Scientist: The target is an XkdX family protein from Bacillota: MTFKQAFFKIYDRKINAGEITFSQTGIKKDDFTRLCTEEGFVFDEETLEKISVTMKLTEAEKTMLSDTLEKDIVSK

The starting nanobody, numbered sequentially along its chain, is: QVQLVESGGGLVQAGGSLRLSCAASGSIGIIYLMGWYRQAPGKQRELVAAILKGVGIDYADSVKGRFTLSRDNAKNTVYLQMNSLKPEDTAVYYCNVATLRSYWGQGTQVTVSS

Folding the sequences together gives this model.
Amino acid sequence: MTFKQAFFKIYDRKINAGEITFSQTGIKKDDFTRLCTEEGFVFDEETLEKISVTMKLTEAEKTMLSDTLEKDIVSK
Amino acid sequence: QVQLVESGGGLVQAGGSLRLSCAASGSIGIIYLMGWYRQAPGKQRELVAAILKGVGIDYADSVKGRFTLSRDNAKNTVYLQMNSLKPEDTAVYYCNVATLRSYWGQGTQVTVSS
């Protein structure tokens, strides 16, 4: 599972359930565009720390995202 | 599997207008982005305009107020209305549709003569 796949799995569920809005996330529109379009794009550390709070990530959701990042680091 | 059909490019004088369209077909999942990028010779591909699911429209600063992106959701088609064209808008324009994968059109040439 890629970072993009994990992120959108979480994002879609929370948006559809009315738990968050895009504006509440604090994600820059340009970064969201890059996530959609650029293969291998990952939010920077500042954005990742922010969304863990603003998107109300559970422990399981944080683990799902961090597992994709650790796998990418190991691959390099 | 997603196929993209682009149309609407061509040659136009500065100050003129063109309308690009891109229709997506096939096994289309959730679309997170539909829009256009462009690439001029010797330059990197850059965003022109994109509709972002749940977000709105992201325009490059260089085209704001001149270009308008719109979408027909029933047809999975995106349109780029390009007004007040300038020679610096000359590029190959690529349709981009992003699901969990990113799909690119073959490109259509837009040439703006002075």

All structures and binding effects discussed here are model predictions, not experimental findings.

The first step is L100A+S102M, in CDR3. The binder's L100 rests against target Q5 and F8, while S102 touches target T37 and hydrogen-bonds to its backbone. What happens?

Colleague: Predicted binding is greatly reduced, and no reliable pose emerges. Shortening the leucine may sacrifice hydrophobic contact, and methionine cannot replace serine's hydroxyl, but their effects can't be separated. The starting design remains the baseline.

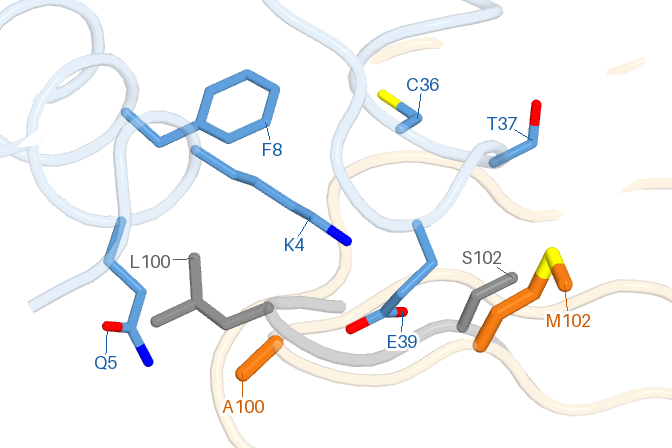
L100A+S102M near target Q5, F8 and T37, with old side chains gray, new ones orange and target residues blue. In every panel, a dashed line is a polar contact in that particular model; a bond that most other predictions lack is treated as absent in the text.

Scientist: What about D58Y? That CDR2 aspartate lies against target K29.

Colleague: Predicted binding is essentially unchanged. Tyrosine also lies against K29, while the binder's W104 loses contact with target T37. A negative charge seems dispensable here, but the baseline keeps D58.

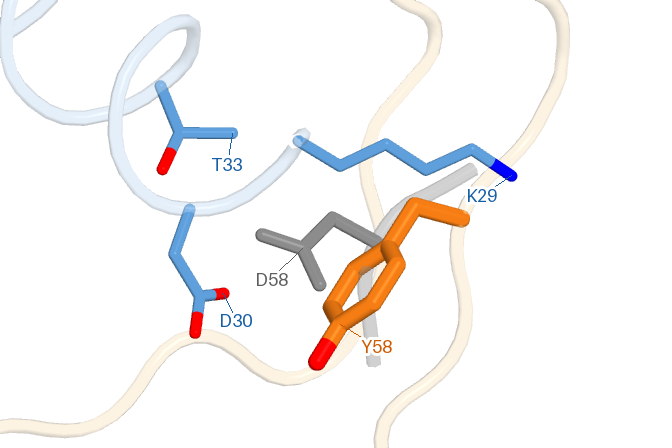
D58Y beside target K29, D30 and T33.

Scientist: Next is L33P+N96M. In CDR1, L33 contacts target T33 and C36; in CDR3, N96 hydrogen-bonds to target T37.

Colleague: This is expected to be a much weaker binder, with no dependable pose, so both are dropped. Proline might distort the backbone, and methionine gives up the amide that bonds to T37. Either or both could be responsible.

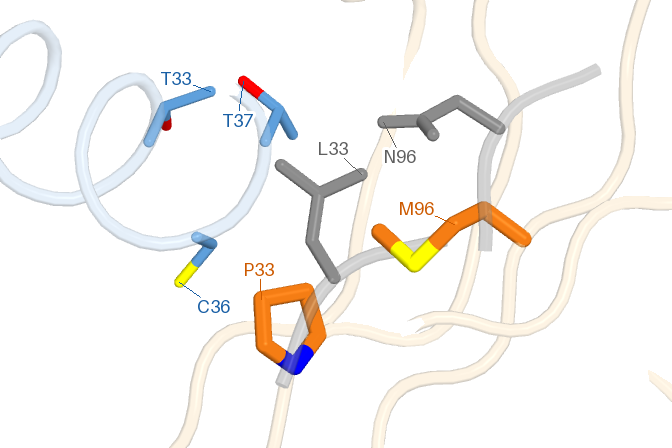
L33P+N96M with target T33, C36 and T37.

Scientist: And Y32R? This CDR1 tyrosine touches target F8 and D12, and hydrogen-bonds to the latter.

Colleague: Predicted affinity is higher, and Y32R enters the baseline. Arginine keeps the F8 contact and forms a salt bridge with D12. It probably suits this spot by combining a long stem for the aromatic ring with a positive tip for the carboxylate.

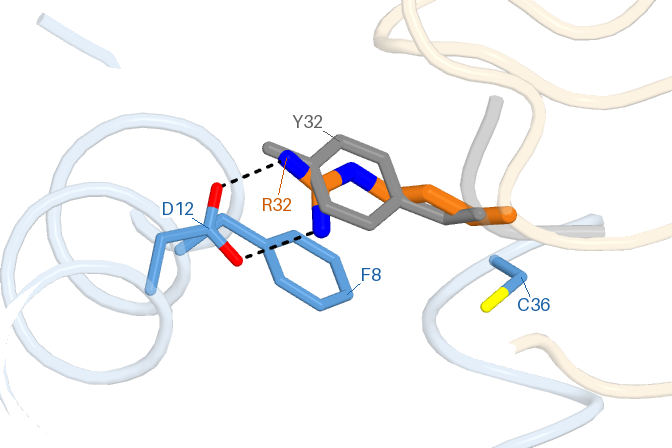
Y32R next to target F8 and D12.

Scientist: How does S102Y fare? The serine now hydrogen-bonds to the backbone of target T37 and, through its own backbone, to target E39.

Colleague: It is predicted to be very harmful, so serine stays. No trustworthy pose is available, but a large ring may not fit where a small hydroxyl approaches the target's backbone.

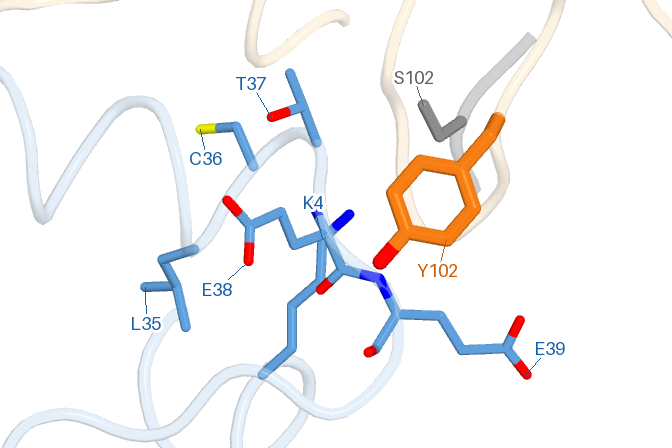
S102Y near target C36, T37 and E39.

Scientist: Take R32V+L33V. The binder's R32 meets target F8 and D12, and its L33 meets target T33 and C36.

Colleague: Predicted affinity is far lower, and neither is kept. V32 touches the target's F8 and F32 but has no salt bridge, while V33 retains only C36. Several surrounding contacts rearrange too. Both valines may be too short, though their individual costs are unclear.

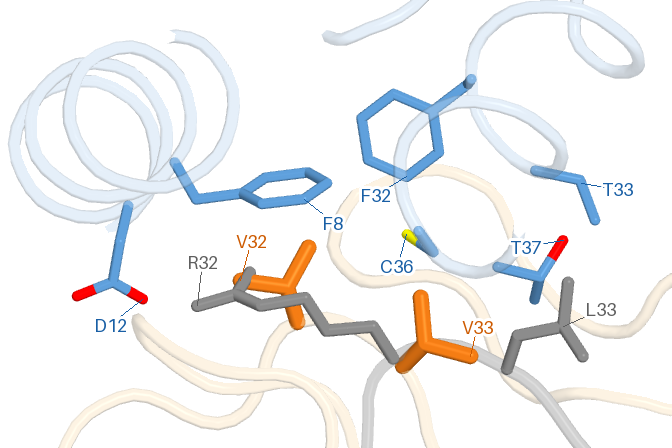
R32V+L33V among target F8, D12, F32, T33 and C36.

Scientist: Then comes I30S+R32F, both in CDR1. I30 has no consistent contact with the target, and R32 has its F8 contact and D12 salt bridge.

Colleague: Predicted binding is improved, and the pair joins the baseline. S30 hydrogen-bonds to D12, and the new phenylalanine lies against target F8, Y11 and D12. The binder's K53 takes over the salt bridge and gains a backbone hydrogen bond with Y11. A few contacts with target K29 and T33 are lost. The benefit may come from broader aromatic packing while neighbors satisfy D12, but neither substitution can claim it alone.

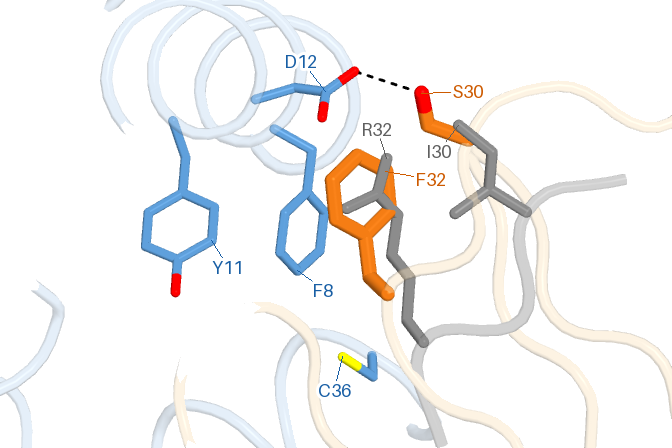
I30S+R32F by target F8, Y11 and D12.

Scientist: What does K53H do? Besides its D12 salt bridge and backbone bond with Y11, this CDR2 lysine hydrogen-bonds to target N16.

Colleague: The design is expected to be a weaker binder, so lysine stays. Histidine keeps the backbone bond, leans on Y11 and hydrogen-bonds to D12 and N16. The salt bridge is gone, though, suggesting that a mostly neutral side chain can't replace the positive charge.

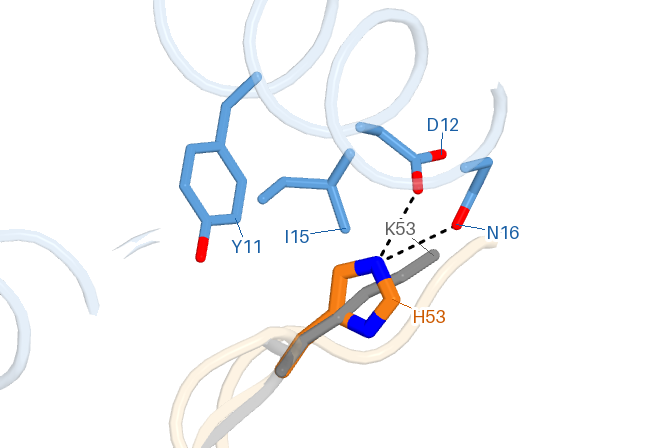
K53H with target Y11, D12 and N16.

Scientist: Now F32L, where the binder's phenylalanine spans target F8, Y11 and D12.

Colleague: Predicted binding is sharply reduced, and the baseline stands. Leucine touches only F8. Being hydrophobic is apparently not enough; the ring's reach and flat face probably help it cover this part of the helix.

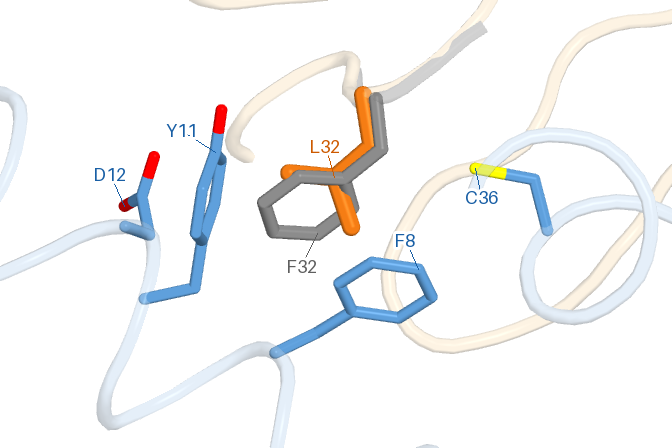
F32L facing target F8, Y11 and D12.

Scientist: How about K53Y, replacing the lysine that bonds with target Y11, D12 and N16?

Colleague: Predicted affinity is much lower, so it is set aside. Tyrosine contacts Y11, D12 and I15, hydrogen-bonds to D12 and keeps the backbone bond. However, the salt bridge and N16 bond disappear, and the binder's F32 and L100 lose target Y11 and K9, respectively. The ring probably disturbs its neighbors as well as removing the charge.

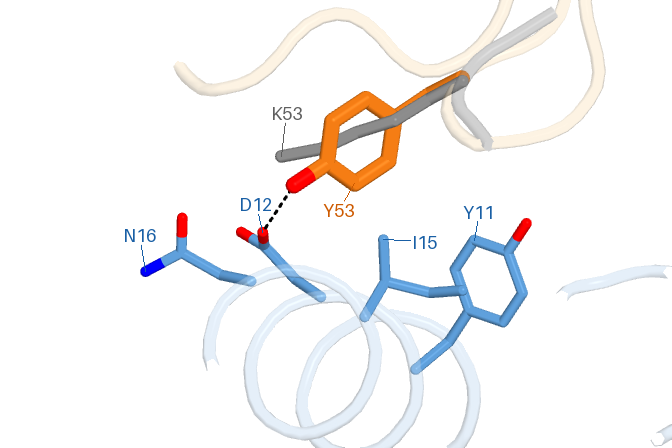
K53Y among target Y11, D12, I15 and N16.

Scientist: And S102F? In this baseline, the serine only grazes target K4, C36 and T37.

Colleague: That is predicted to be harmful and isn't retained. Phenylalanine reaches target E39, while the binder's L33 loses T37. As with tyrosine, bulk may be awkward here, and a nonpolar ring offers glutamate little.

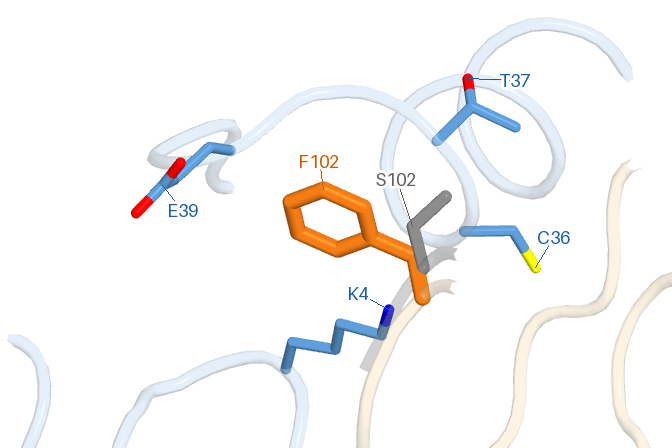
S102F near target K4, C36, T37 and E39.

Scientist: Next is F32I, at the binder's ring that covers target F8, Y11 and D12.

Colleague: It is expected to be a far weaker binder, so phenylalanine stays. Isoleucine touches the target's F8, D12 and F32 but misses Y11, and contacts gained elsewhere don't compensate. Like leucine, this branched side chain seems a poor match for a surface that suits a flat ring.

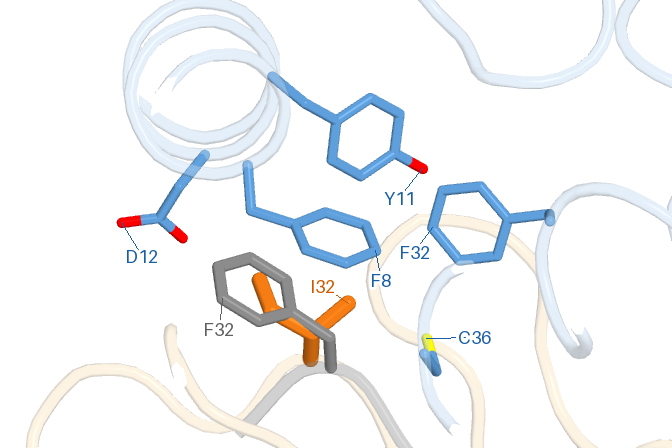
F32I with the target's F8, Y11, D12 and F32.

Scientist: What of G54R? This CDR2 glycine just brushes target Y11 and F22.

Colleague: Predicted binding is heavily reduced, and glycine is kept. Arginine reaches target I15, but the binder's K53 loses its hydrogen bonds with Y11 and N16, and D58 loses a salt bridge with target K29. Glycine's size or backbone freedom probably lets the loop settle against the target.

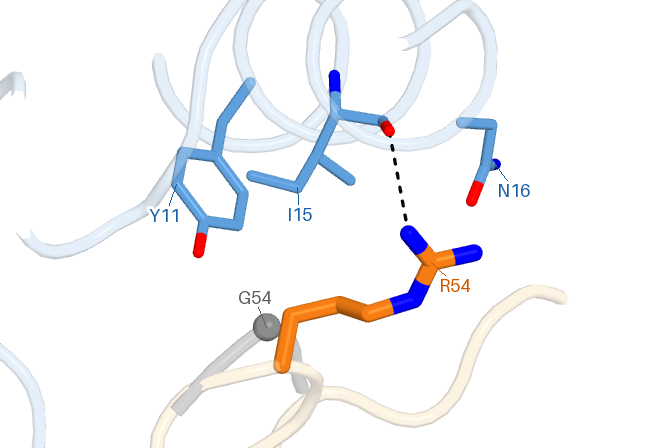
G54R beside target Y11, I15 and N16.

Scientist: Consider L52Y+L100K. In CDR2, L52 sits against the target's K29 and F32; L100 currently touches target Q5 and K9.

Colleague: The pair is predicted to be strongly harmful and is dropped. Y52 contacts the target's F32 and T33, hydrogen-bonding to T33, but leaves K29. K100 retains only Q5. Tyrosine may be too bulky, or the new lysine may be repelled by K9; this step can't distinguish them.

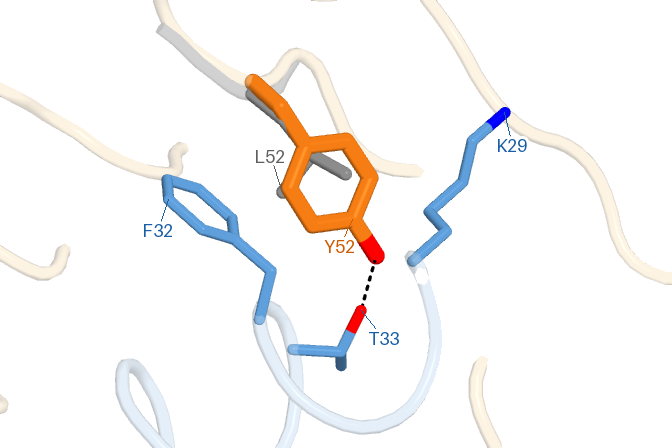
L52Y near the target's K29, F32 and T33.

Scientist: What happens with A98S? That CDR3 alanine rests on target C36.

Colleague: This is expected to be a stronger binder, and it becomes the baseline. Serine keeps the contact and hydrogen-bonds to the backbone of C36, probably helping by adding a polar anchor with little extra bulk. Meanwhile, the binder's L52 shifts from target K29 to T33, W104 gains T37 as L33 loses it, and the D58 salt bridge disappears.

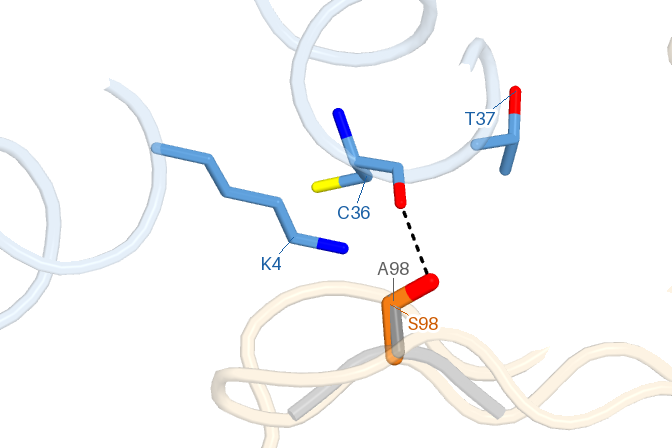
A98S next to target C36 and T37.

Scientist: And L52G, with that leucine now against the target's F32 and T33?

Colleague: Predicted affinity is far lower, so L52 stays. Glycine hardly reaches the target's F32. The binder's V55 picks up that contact, but its F32, L33 and L100 each lose a partner. Removing the leucine probably leaves a gap and loosens the wider interface.

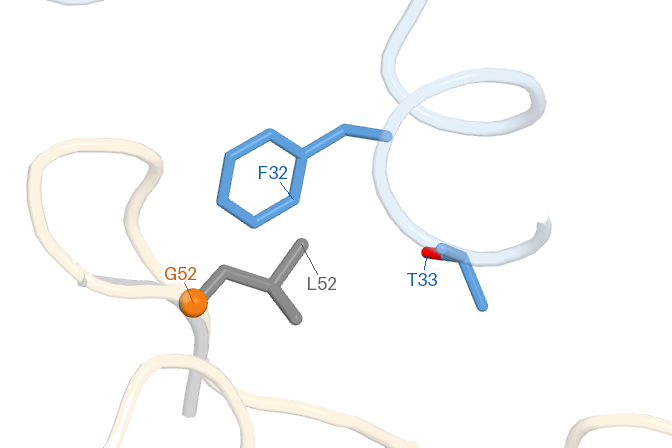
L52G opposite the target's F32 and T33.

Scientist: How does L33N do? The binder's leucine lies across target T33 and C36.

Colleague: Predicted binding is greatly reduced, and the baseline holds. Asparagine keeps only C36, and the binder's L52 also loses T33, although Y37 and S102 find new contacts. Asparagine is close to leucine in shape, so its polarity is the likely problem.

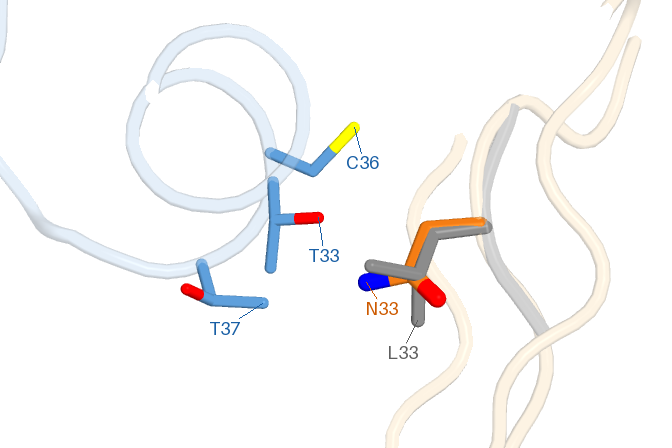
N33, from L33N, near target T33 and C36.

Scientist: Then K53L, at the lysine linked to target Y11, D12 and N16?

Colleague: Predicted affinity is lower, and lysine remains. Leucine touches Y11 and preserves the backbone bond, but cannot bond to D12 or N16. The binder's F32 also loses Y11. Histidine, tyrosine and leucine all lack the salt bridge, which suggests that the charge matters.

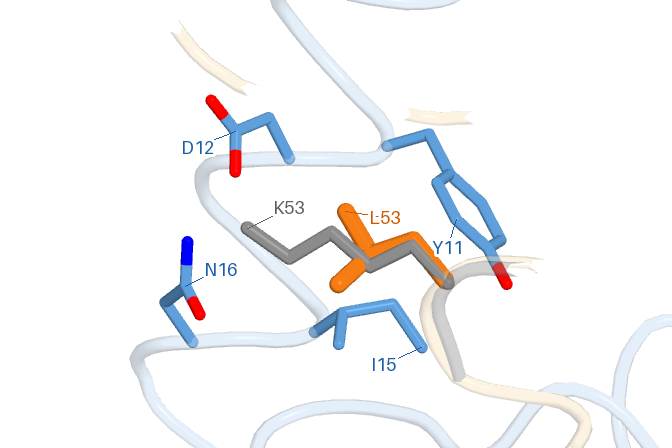
K53L with target Y11, D12 and N16.

Scientist: What about S30D? The binder's serine hydrogen-bonds to target D12.

Colleague: It is predicted to be harmful and isn't adopted. The hydrogen bond gives way to neighboring negative charges, which probably repel. The binder's L100 also loses target K9.

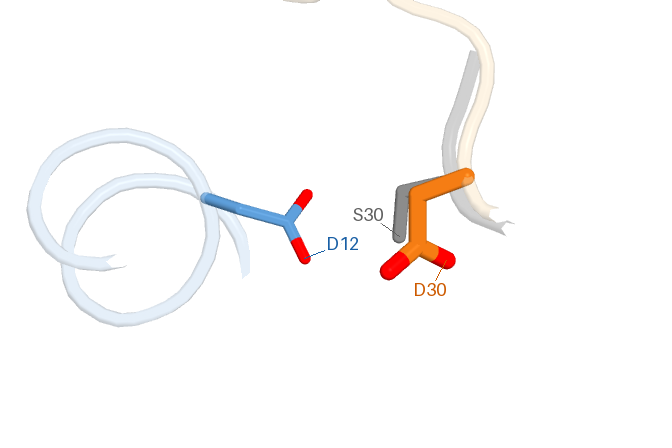
S30D beside target D12.

Scientist: Which design is best overall?

Colleague: The one carrying I30S+Y32F+A98S relative to the start. It is expected to be a much stronger binder, and its interface is modelled with confidence: QVQLVESGGGLVQAGGSLRLSCAASGSIGSIFLMGWYRQAPGKQRELVAAILKGVGIDYADSVKGRFTLSRDNAKNTVYLQMNSLKPEDTAVYYCNVSTLRSYWGQGTQVTVSS

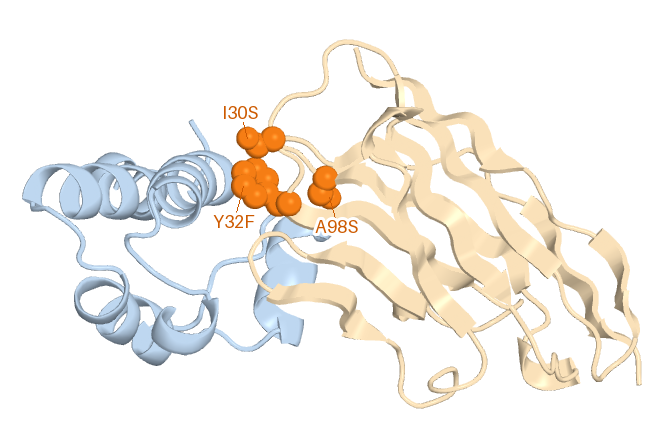
The final complex, with the target pale blue, the binder pale orange and side chains that differ from the start as orange spheres.

Scientist: So what does this target want from a binder?

Colleague: Around target F8, Y11 and D12, the predictions favor phenylalanine at binder position 32, with serine at 30 donating a hydrogen bond and lysine at 53 supplying positive charge. Glycine at 54 appears to keep that lysine in place.

They also favor leucine at 33, against target T33 and C36, and at 52, against the target's F32 and T33. Small polar serines suit 98, which bonds to the C36 backbone, and 102. The binder's V55 covers target F22 and K29, L100 covers Q5, F8 and K9, and Y37 and W104 meet T37, though none of these is varied alone. Position 58 tolerates tyrosine.

The predictions argue against negative charge near target D12, branched aliphatic side chains at binder position 32, losing the charge at 53, bulk at 54 or 102, polarity at 33 and removing the side chain at 52.